# Mutating a nanobody against a DUF5615 family PIN-like protein

The target, from Thermomicrobium sp.: MQRTAGSPHVLAFLRDESAPKPLADWLERRGHRVVSLTELLPPGSPDDAVVAVAAREALIVLTCDQHFRDRQRHQHVAFLVLDIRPPQELIAIMERVVELIEAHSSWCQRNDHPFRATLTRNKYTVCR

The starting nanobody, numbered sequentially along its chain: QVQLVESGGGLVQAGGSLRLSCAASESLSSIFEIGWFRQAPGPEREFVATIRWNGGLTYYRNSVKGRFTISRDNAKNTVYLQMNNMKPEDTAVYYCAADKRKKPSLLSDFPYWGQGTQVTVSS

Co-folded model of the target and the binder:
Amino acid sequence: MQRTAGSPHVLAFLRDESAPKPLADWLERRGHRVVSLTELLPPGSPDDAVVAVAAREALIVLTCDQHFRDRQRHQHVAFLVLDIRPPQELIAIMERVVELIEAHSSWCQRNDHPFRATLTRNKYTVCR
Amino acid sequence: QVQLVESGGGLVQAGGSLRLSCAASESLSSIFEIGWFRQAPGPEREFVATIRWNGGLTYYRNSVKGRFTISRDNAKNTVYLQMNNMKPEDTAVYYCAADKRKKPSLLSDFPYWGQGTQVTVSS
């Protein structure tokens, strides 16, 4: 007897403009939720507002902007920071690691640990 | 345990509308996230639309954005899916599903499910 998928494990991302729309579309086709920053905040909103809404709504900030890793300013933000690259390359990398990302997020939730990670061409790196 | 009961399914012609209802056995304010999944012939259920406990954030599958609207009536403990401009590819069994965790979660896990209601869109 093969186990069914049972309850879906659905990630929720807050995408800023730097994260390519084709990647967001790919995540949605895979069953995850992606909300665009412009759906929640006015254009040009400061990072503090972005972090506040992401925390309140339990969203992972999906971005190419490396400054979200600034621990002094963004101590409790959940993020997945992407290296800048063509959208097809990002999707190919995501296909290889998405199950690891899902497992890592589940571990963070069980352990009350903020999800923080960086994805480069060569590796998926957990950030403290 | 949350019990969920769907209603409103049926047969509709392409371009038509249906409204699904999901009655919850508990106050919707005690449910973190609730919404709709669907299953066409095949093994996988797919996300359609969800709404979070504060009512301020809704999520839609791209193929239904602009056609479907999820809403909630806290007084009736009921969530609705208004489906407009329906297409044959919307044909599926529609399930209401809920996550009752007490604090926000980066990963939604929907442990509570209704029995499903069949929606069929004819051309």
């Amino acid at each position: 007897m093969q186990r069914t998928a049972g309850s879906p494990h659905v990630l929720a991302f807050l995408r800023d403009e730097s994260a390519p729309k084709p990647l967001a579309d790919w995540l949605e086709r895979r069953g995850h939720r992606v909300v665009s920053l412009t759906e929640l905040l006015p254009p040009g909103s400061p990072d503090d507002a972005v972090v506040a809404v992401a925390a309140r709504e339990a969203l992972i900030v999906l971005t190419c902007d490396q400054h979200f890793r600034d621990r002094q300013r963004h101590q409790h933000v959940a993020f997945l920071v992407l290296d800048i690259r063509p959208p097809q390359e990002l999707i190919a990398i995501m296909e290889r690691v998405v199950e690891l990302i899902e497992a890592h997020s589940s571990w963070c939730q069980r352990n009350d640990h903020p999800f923080r990670a960086t994805l480069t061409r060569n590796k998926y790196t957990v950030c403290r | 345990q949350v019990q969920l009961v769907e209603s409103g399914g049926g047969l509709v012609q392409a371009g038509g509308s249906l409204r699904l209802s999901c009655a919850a056995s508990e106050s919707l304010s005690s449910i973190f996230e609730i919404g709709w999944f669907r299953q066409a012939p095949g093994p996988e259920r797919e996300f359609v639309a969800t709404i979070r406990w504060n009512g301020g954030l809704t999520y839609y599958r791209n193929s239904v954005k602009g056609r479907f609207t999820i809403s909630r009536d806290n007084a009736k403990n009921t969530v609705y899916l208004q489906m407009n401009n329906m297409k044959p590819e919307d044909t599926a069994v529609y399930y209401c599903a809920a996550d009752k965790r007490k604090k926000p979660s980066l990963l939604s896990d929907f442990p509570y499910w209704g029995q499903g209601t069949q929606v069929t869109v004819s051309s």

All structures and binding effects here are computed predictions, not laboratory measurements.

## Serine 105 to isoleucine

The nanobody's Ser105, in CDR3, has no reliable contacts because the starting design cannot be placed confidently. How does isoleucine alter recognition of the target?

Result: Predicted recognition worsens. Placement stays uncertain, leaving no structural explanation.

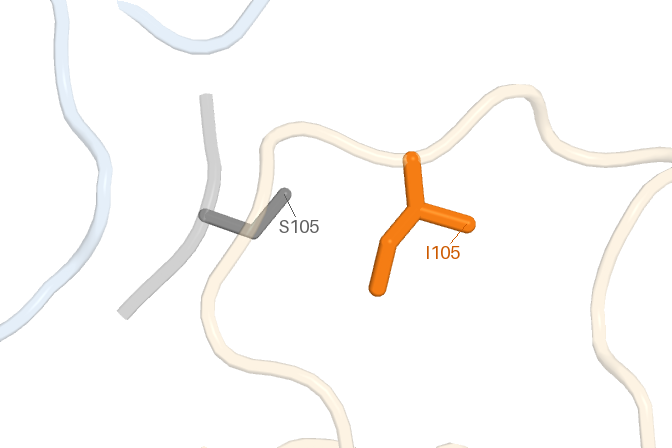
Serine 105 to isoleucine, with the old side chain gray, the new one orange and no target residue (blue in other close-ups) near enough to draw. Each close-up shows one of several predicted models, with close polar atoms joined by dashes; only those that persist from model to model count as bonds in the text.

## Glutamate 33 to methionine

Back on the starting design, CDR1's Glu33 has no known partner. Does methionine hurt binding?

Result: Yes, predicted binding suffers. The mutant gives up a negative charge and still finds no dependable pose.

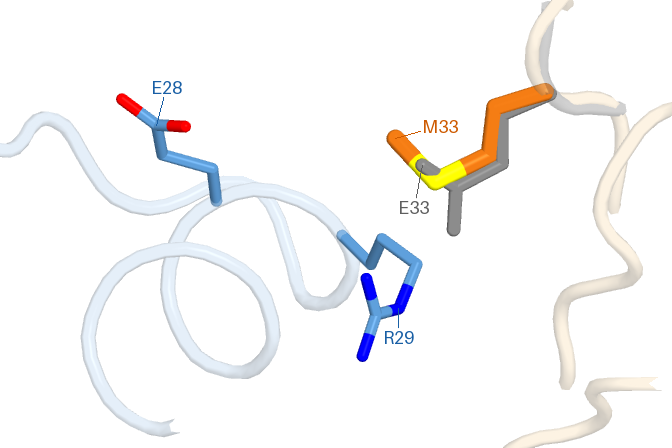
Glutamate 33 to methionine, with target Glu28 and Arg29.

## Arginine 52 to phenylalanine

The contacts of Arg52, in CDR2, are equally uncertain. What should we expect from phenylalanine?

Result: Binding is expected to diminish. Trading positive charge for an aromatic ring leaves the complex undefined.

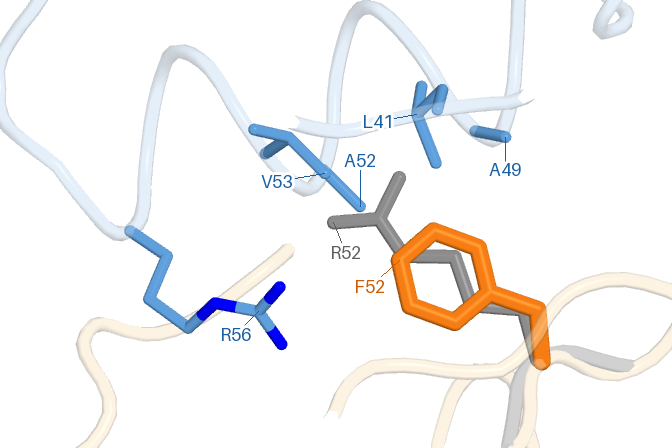
Arginine 52 to phenylalanine, with target Leu41, Ala49, Ala52, Val53 and Arg56.

## Glutamate 33 to glutamine

Glutamine keeps the shape of the still unplaced Glu33 without its charge. How does recognition change?

Result: It worsens in the model, again without a trustworthy pose. Both neutral replacements fall short, suggesting the charge matters.

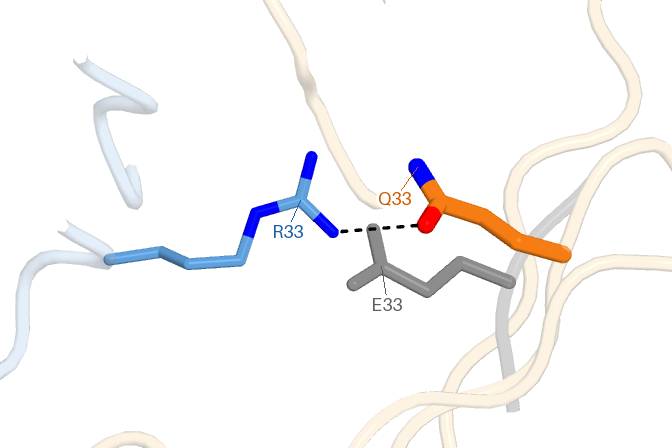
Glutamate 33 to glutamine, with target Arg33.

## Tyrosine 59 to phenylalanine, arginine 101 to lysine and serine 108 to threonine

Tyr59 lies in CDR2 and the other two in CDR3, all without established contacts. Do these mutations hurt binding?

Result: No, they are predicted to help, making this the best design so far.

A pose emerges. Phe59 rests against target Ala12, Arg33, Val35 and Leu59, a largely nonpolar patch that plausibly suits a ring without a hydroxyl. Thr108 hydrogen-bonds to target Arg33 and pairs backbones with target Val10, while Lys101 finds no lasting partner. No single mutation can claim the credit.

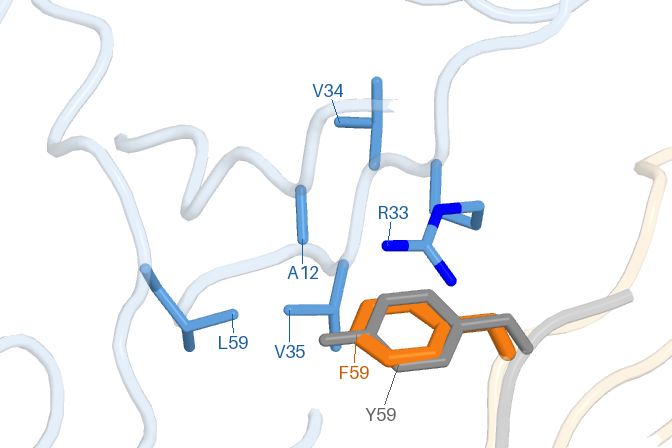
Tyrosine 59 to phenylalanine, with target Ala12, Arg33, Val34, Val35 and Leu59.

## Leucine 57 to tyrosine

In CDR2, Leu57 nestles against target Glu57 and Leu59. What is tyrosine's expected effect?

Result: Predicted binding drops sharply. The pose becomes unreliable, perhaps because the larger, rigid ring fits poorly.

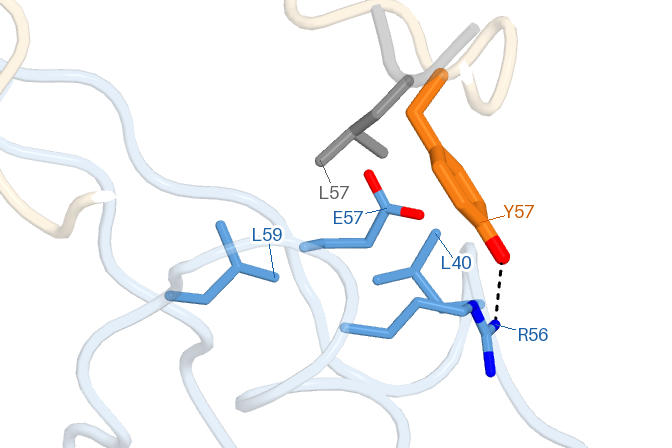
Leucine 57 to tyrosine, with target Leu40, Arg56, Glu57 and Leu59.

## Aspartate 109 to tyrosine

CDR3's Asp109 only grazes target Pro8 and His9. How does tyrosine alter recognition?

Result: Predicted recognition is essentially unchanged, so aspartate stays. Tyr109 leans on target His9, while Phe37 meets target Pro8 and Leu107 meets target Ser105. The extra packing may merely offset the lost charge.

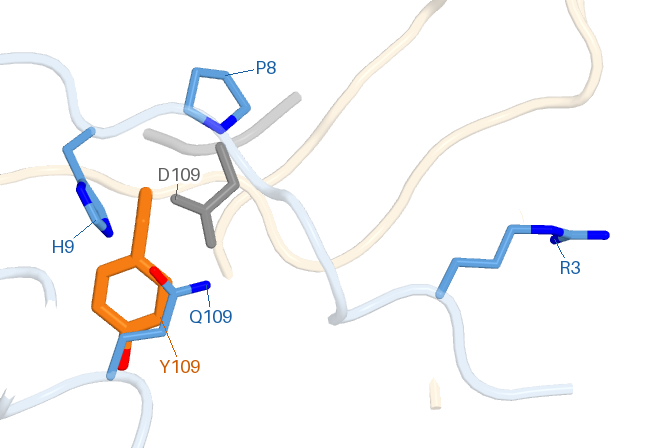
Aspartate 109 to tyrosine, with target Arg3, Pro8, His9 and Gln109.

## Threonine 50 to glutamate

Thr50, in CDR2, hydrogen-bonds to Arg33 on a target strand. Does glutamate hurt binding?

Result: Yes, in the model it does, and the pose loses definition. An acid beside arginine sounds attractive, but it may crowd the site or repel the nanobody's Glu33.

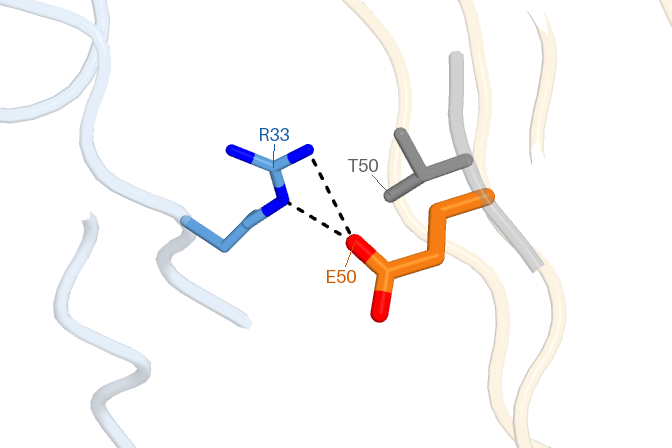
Threonine 50 to glutamate, with target Arg33.

## Glutamate 33 to lysine

The nanobody's Glu33 now forms a salt bridge with target Arg33. What should lysine do?

Result: It is expected to diminish binding greatly. No convincing pose remains, probably because attraction becomes repulsion. All three replacements point toward keeping the negative charge.

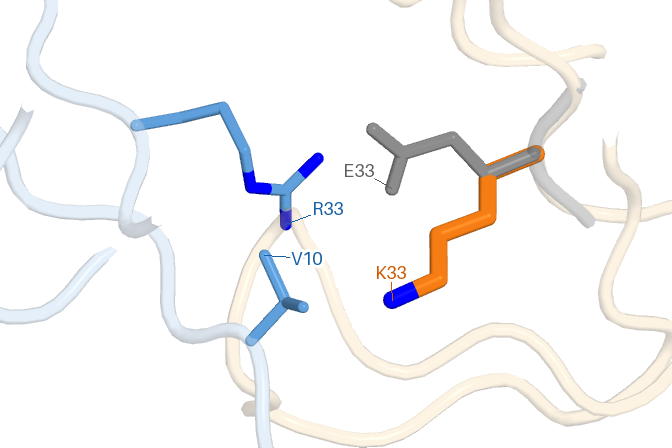
Glutamate 33 to lysine, with target Val10 and Arg33.

## Arginine 52 to tyrosine, threonine 108 to tyrosine and proline 111 to aspartate

Arg52 hydrogen-bonds to the backbone of target Glu57 and Ala58, despite lying near the similarly charged target Arg33. Thr108 bonds to target Val10 and Arg33, and CDR3's Pro111 brushes target Arg3. How does this combination alter recognition?

Result: Modelled recognition worsens greatly, with no credible pose. Lost hydrogen bonds and added bulk are plausible causes, but the three effects cannot be separated.

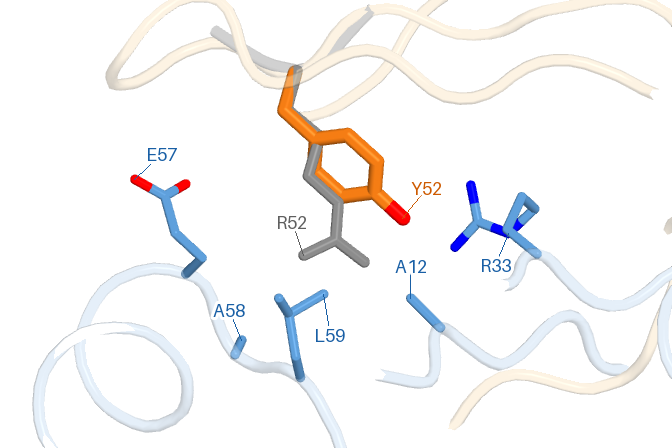
Arginine 52 to tyrosine, with target Ala12, Arg33, Glu57, Ala58 and Leu59.

## Leucine 106 to threonine

CDR3's Leu106 presses against target Ala58, Leu59, Ile60 and Ala78. Does threonine hurt binding?

Result: No, it is predicted to help, and it is carried forward.

Thr106 keeps the first three contacts and pairs backbones with target Ala12, while Lys103 gains a salt bridge to target Asp112. The shorter side chain may let the loop settle closer.

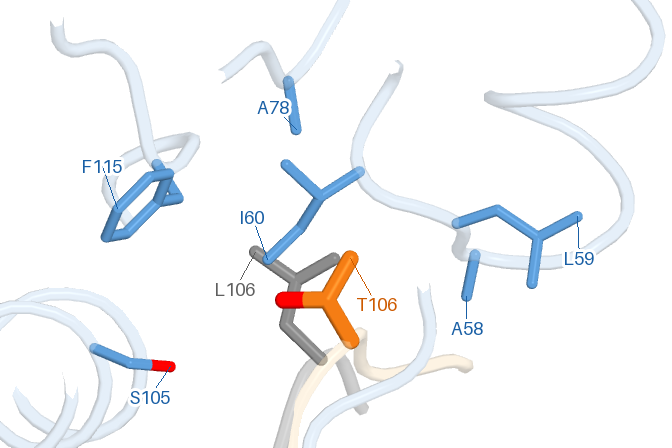
Leucine 106 to threonine, with target Ala58, Leu59, Ile60, Ala78, Ser105 and Phe115.

## Aspartate 109 to glutamate

Asp109 now skims target Ser7, Pro8 and His9. What should one more methylene do?

Result: It is expected to enhance binding, giving a new best design so far. Glu109 only brushes target Ser7, Pro8 and Gln109, and Leu107 loses its packing against target Val10 and Ser106. These contacts do not explain the gain.

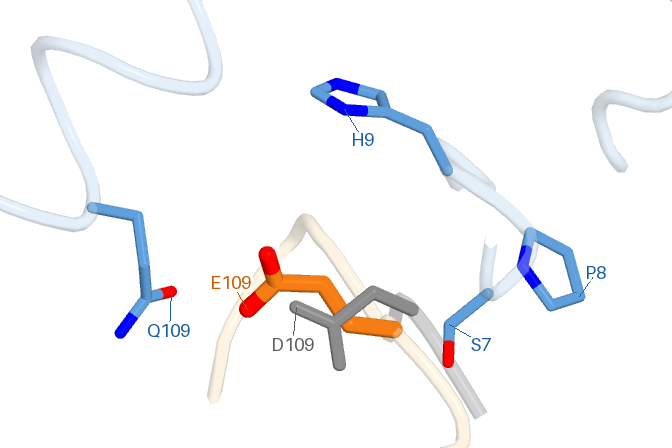
Aspartate 109 to glutamate, with target Ser7, Pro8, His9 and Gln109.

## Serine 105 to histidine

The nanobody's Ser105 hydrogen-bonds to Gln109 on a target helix. How does histidine alter recognition?

Result: Predicted recognition worsens considerably. His105 instead lies against target Ala55, Ala78 and Pro114 and bonds to the backbone of target His76. The ring probably cannot fit where serine sat.

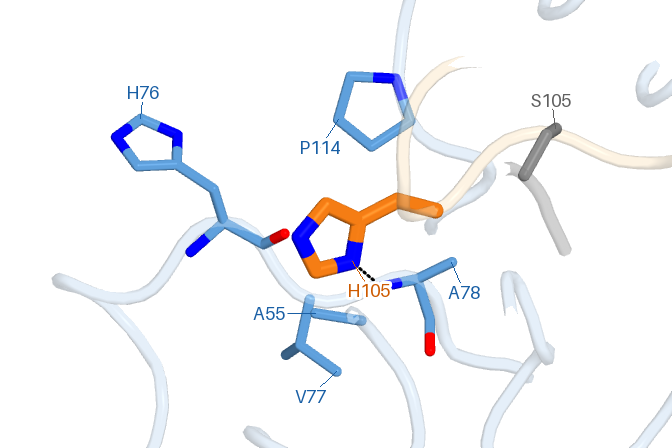
Serine 105 to histidine, with target Ala55, His76, Val77, Ala78 and Pro114.

## Serine 105 to threonine

Threonine adds a methyl group to the serine that bonds with target Gln109. Does it hurt binding?

Result: Yes, predicted binding declines. Thr105 keeps that bond and packs against the glutamine. Elsewhere, Asn62, Lys65 and Leu107 gain contacts with target Asp25, Glu39 and Val10, respectively. The contacts leave the decline unexplained, though branching may constrain the loop.

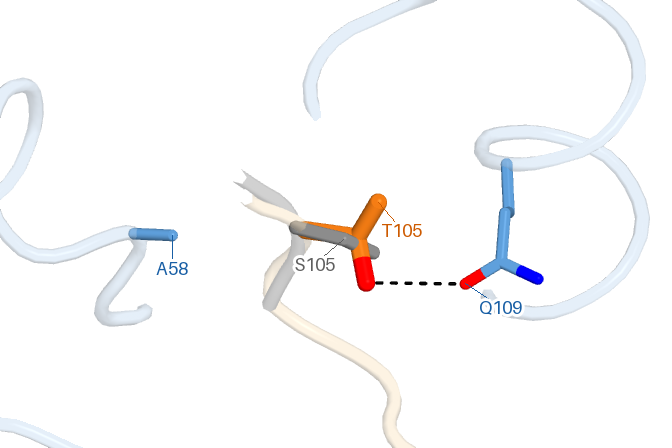
Serine 105 to threonine, with target Ala58 and Gln109.

## Leucine 107 to threonine

CDR3's Leu107 sits against target His9, Leu11 and Gln109. What is threonine's expected effect?

Result: Binding is expected to diminish. Thr107 keeps only His9 of those partners and hydrogen-bonds to target Ser105, while Phe110 leaves target Pro8. New hydrogen bonds, including Thr108's to target Arg33, apparently cannot replace the nonpolar packing.

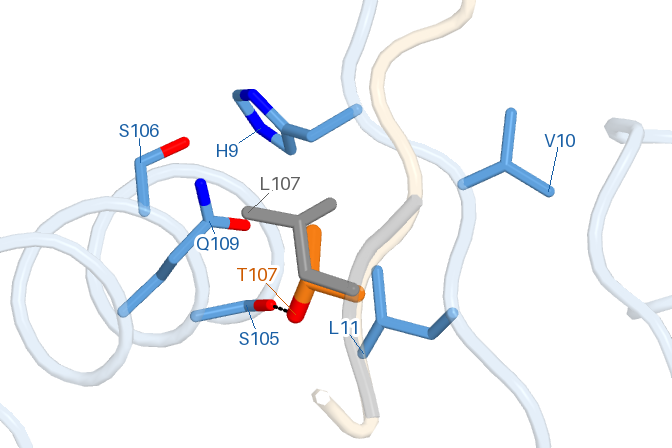
Leucine 107 to threonine, with target His9, Val10, Leu11, Ser105, Ser106 and Gln109.

## Phenylalanine 110 to threonine

CDR3's Phe110 covers Pro8 and Val10 in the target's N-terminal loop. How does threonine alter recognition?

Result: Modelled recognition deteriorates badly. Thr110 holds no stable contact and the nanobody shifts. Despite new contacts elsewhere, Lys103 loses its salt bridge and Thr106 its backbone pairing. The ring probably helped brace CDR3.

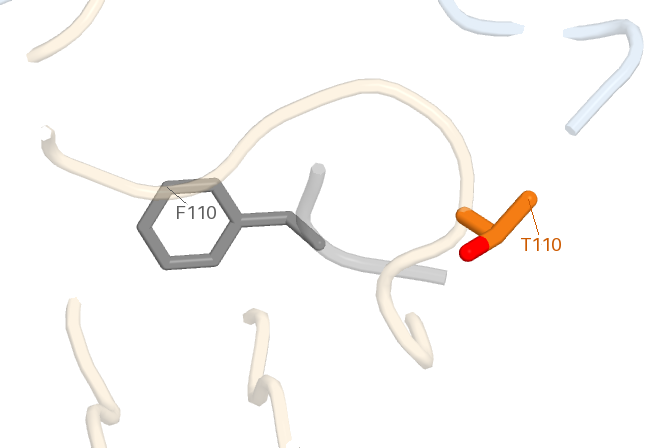
Phenylalanine 110 to threonine, with no target residue near enough to draw.

## Proline 104 to tyrosine

CDR3's Pro104 makes only glancing contact with target Ala58. Does tyrosine hurt binding?

Result: No, it helps in the model and is kept.

Tyr104 packs against target His76, Asp112 and Pro114, with a backbone hydrogen bond to Asp112. The pose shifts, bringing Phe32 onto target Glu57 and Ala58, and Phe37 onto target Val10. The broader packing seems to outweigh losing Lys103's salt bridge and the earlier hydrogen bonds of Ser105 and Thr106.

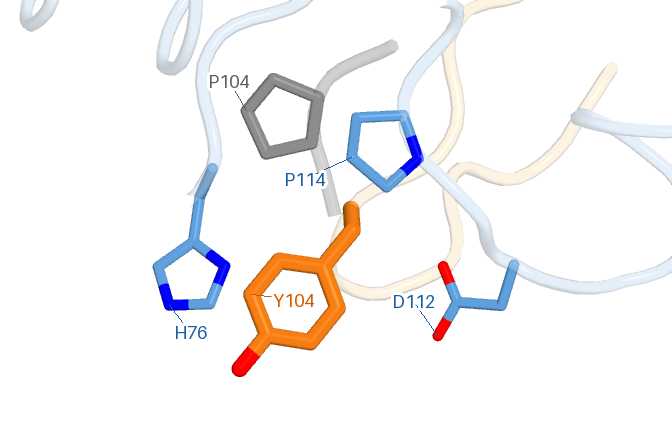
Proline 104 to tyrosine, with target His76, Asp112 and Pro114.

## Serine 105 to alanine

The nanobody's Ser105 now lies against target Gln109 and Asp112, with a backbone hydrogen bond to the latter. What should removing its hydroxyl do?

Result: Binding is expected to diminish sharply. Ala105 merely brushes target Ala58. Tyr104 and Thr106 gain contacts, but Lys102 lets go of target Arg110 and Asp112, and Phe32 of target Glu57. With the larger replacements also faring worse, this position seems to need both small size and a hydroxyl.

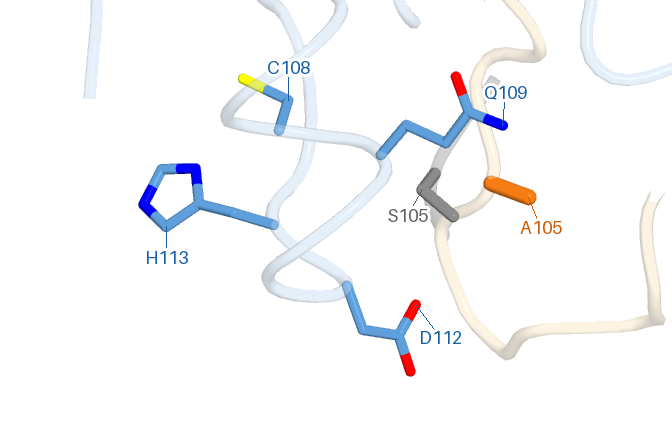
Serine 105 to alanine, with target Cys108, Gln109, Asp112 and His113.

## What this target wants

The best design overall carries Phe59, Lys101, Tyr104, Thr106, Thr108 and Glu109. It has a confidently modelled interface and is predicted to bind far better than the start.

Its sequence: QVQLVESGGGLVQAGGSLRLSCAASESLSSIFEIGWFRQAPGPEREFVATIRWNGGLTFYRNSVKGRFTISRDNAKNTVYLQMNNMKPEDTAVYYCAADKKKKYSTLTEFPYWGQGTQVTVSS

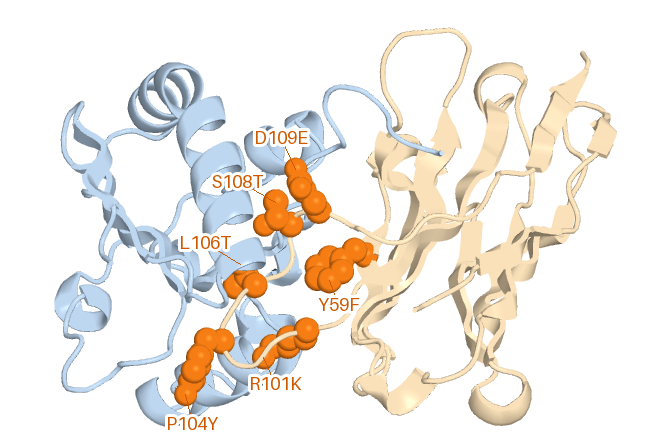
The final complex, with the target pale blue, the nanobody pale orange and the mutated side chains as orange spheres.

Around target Arg33, the predictions favor an acid at nanobody position 33, a small hydrogen-bonding threonine at 50, and aromatic packing from Phe47 and Phe59. They favor leucine at 57 and arginine at 52, which bonds to the backbone of target Glu57 and Ala58.

In CDR3, they favor an aromatic at 104 against target His76, Asp112 and Pro114, serine at 105, and compact threonine at 106 against target Ala58, Leu59 and Ile60. Thr108 pairs backbones with target Val10, and Glu109 ends up hydrogen-bonding to target His9 and Ser106. Framework residues Phe37 and Trp113 cover target Pro8.

The predictions argue against removing the negative charge at nanobody position 33, adding one at 50, putting rings at 52 or 57, or replacing Ser105. They also disfavor trading hydrophobic Leu107 or Phe110 for threonine, although both were tested before the last pose shift and neither is among the final contacts.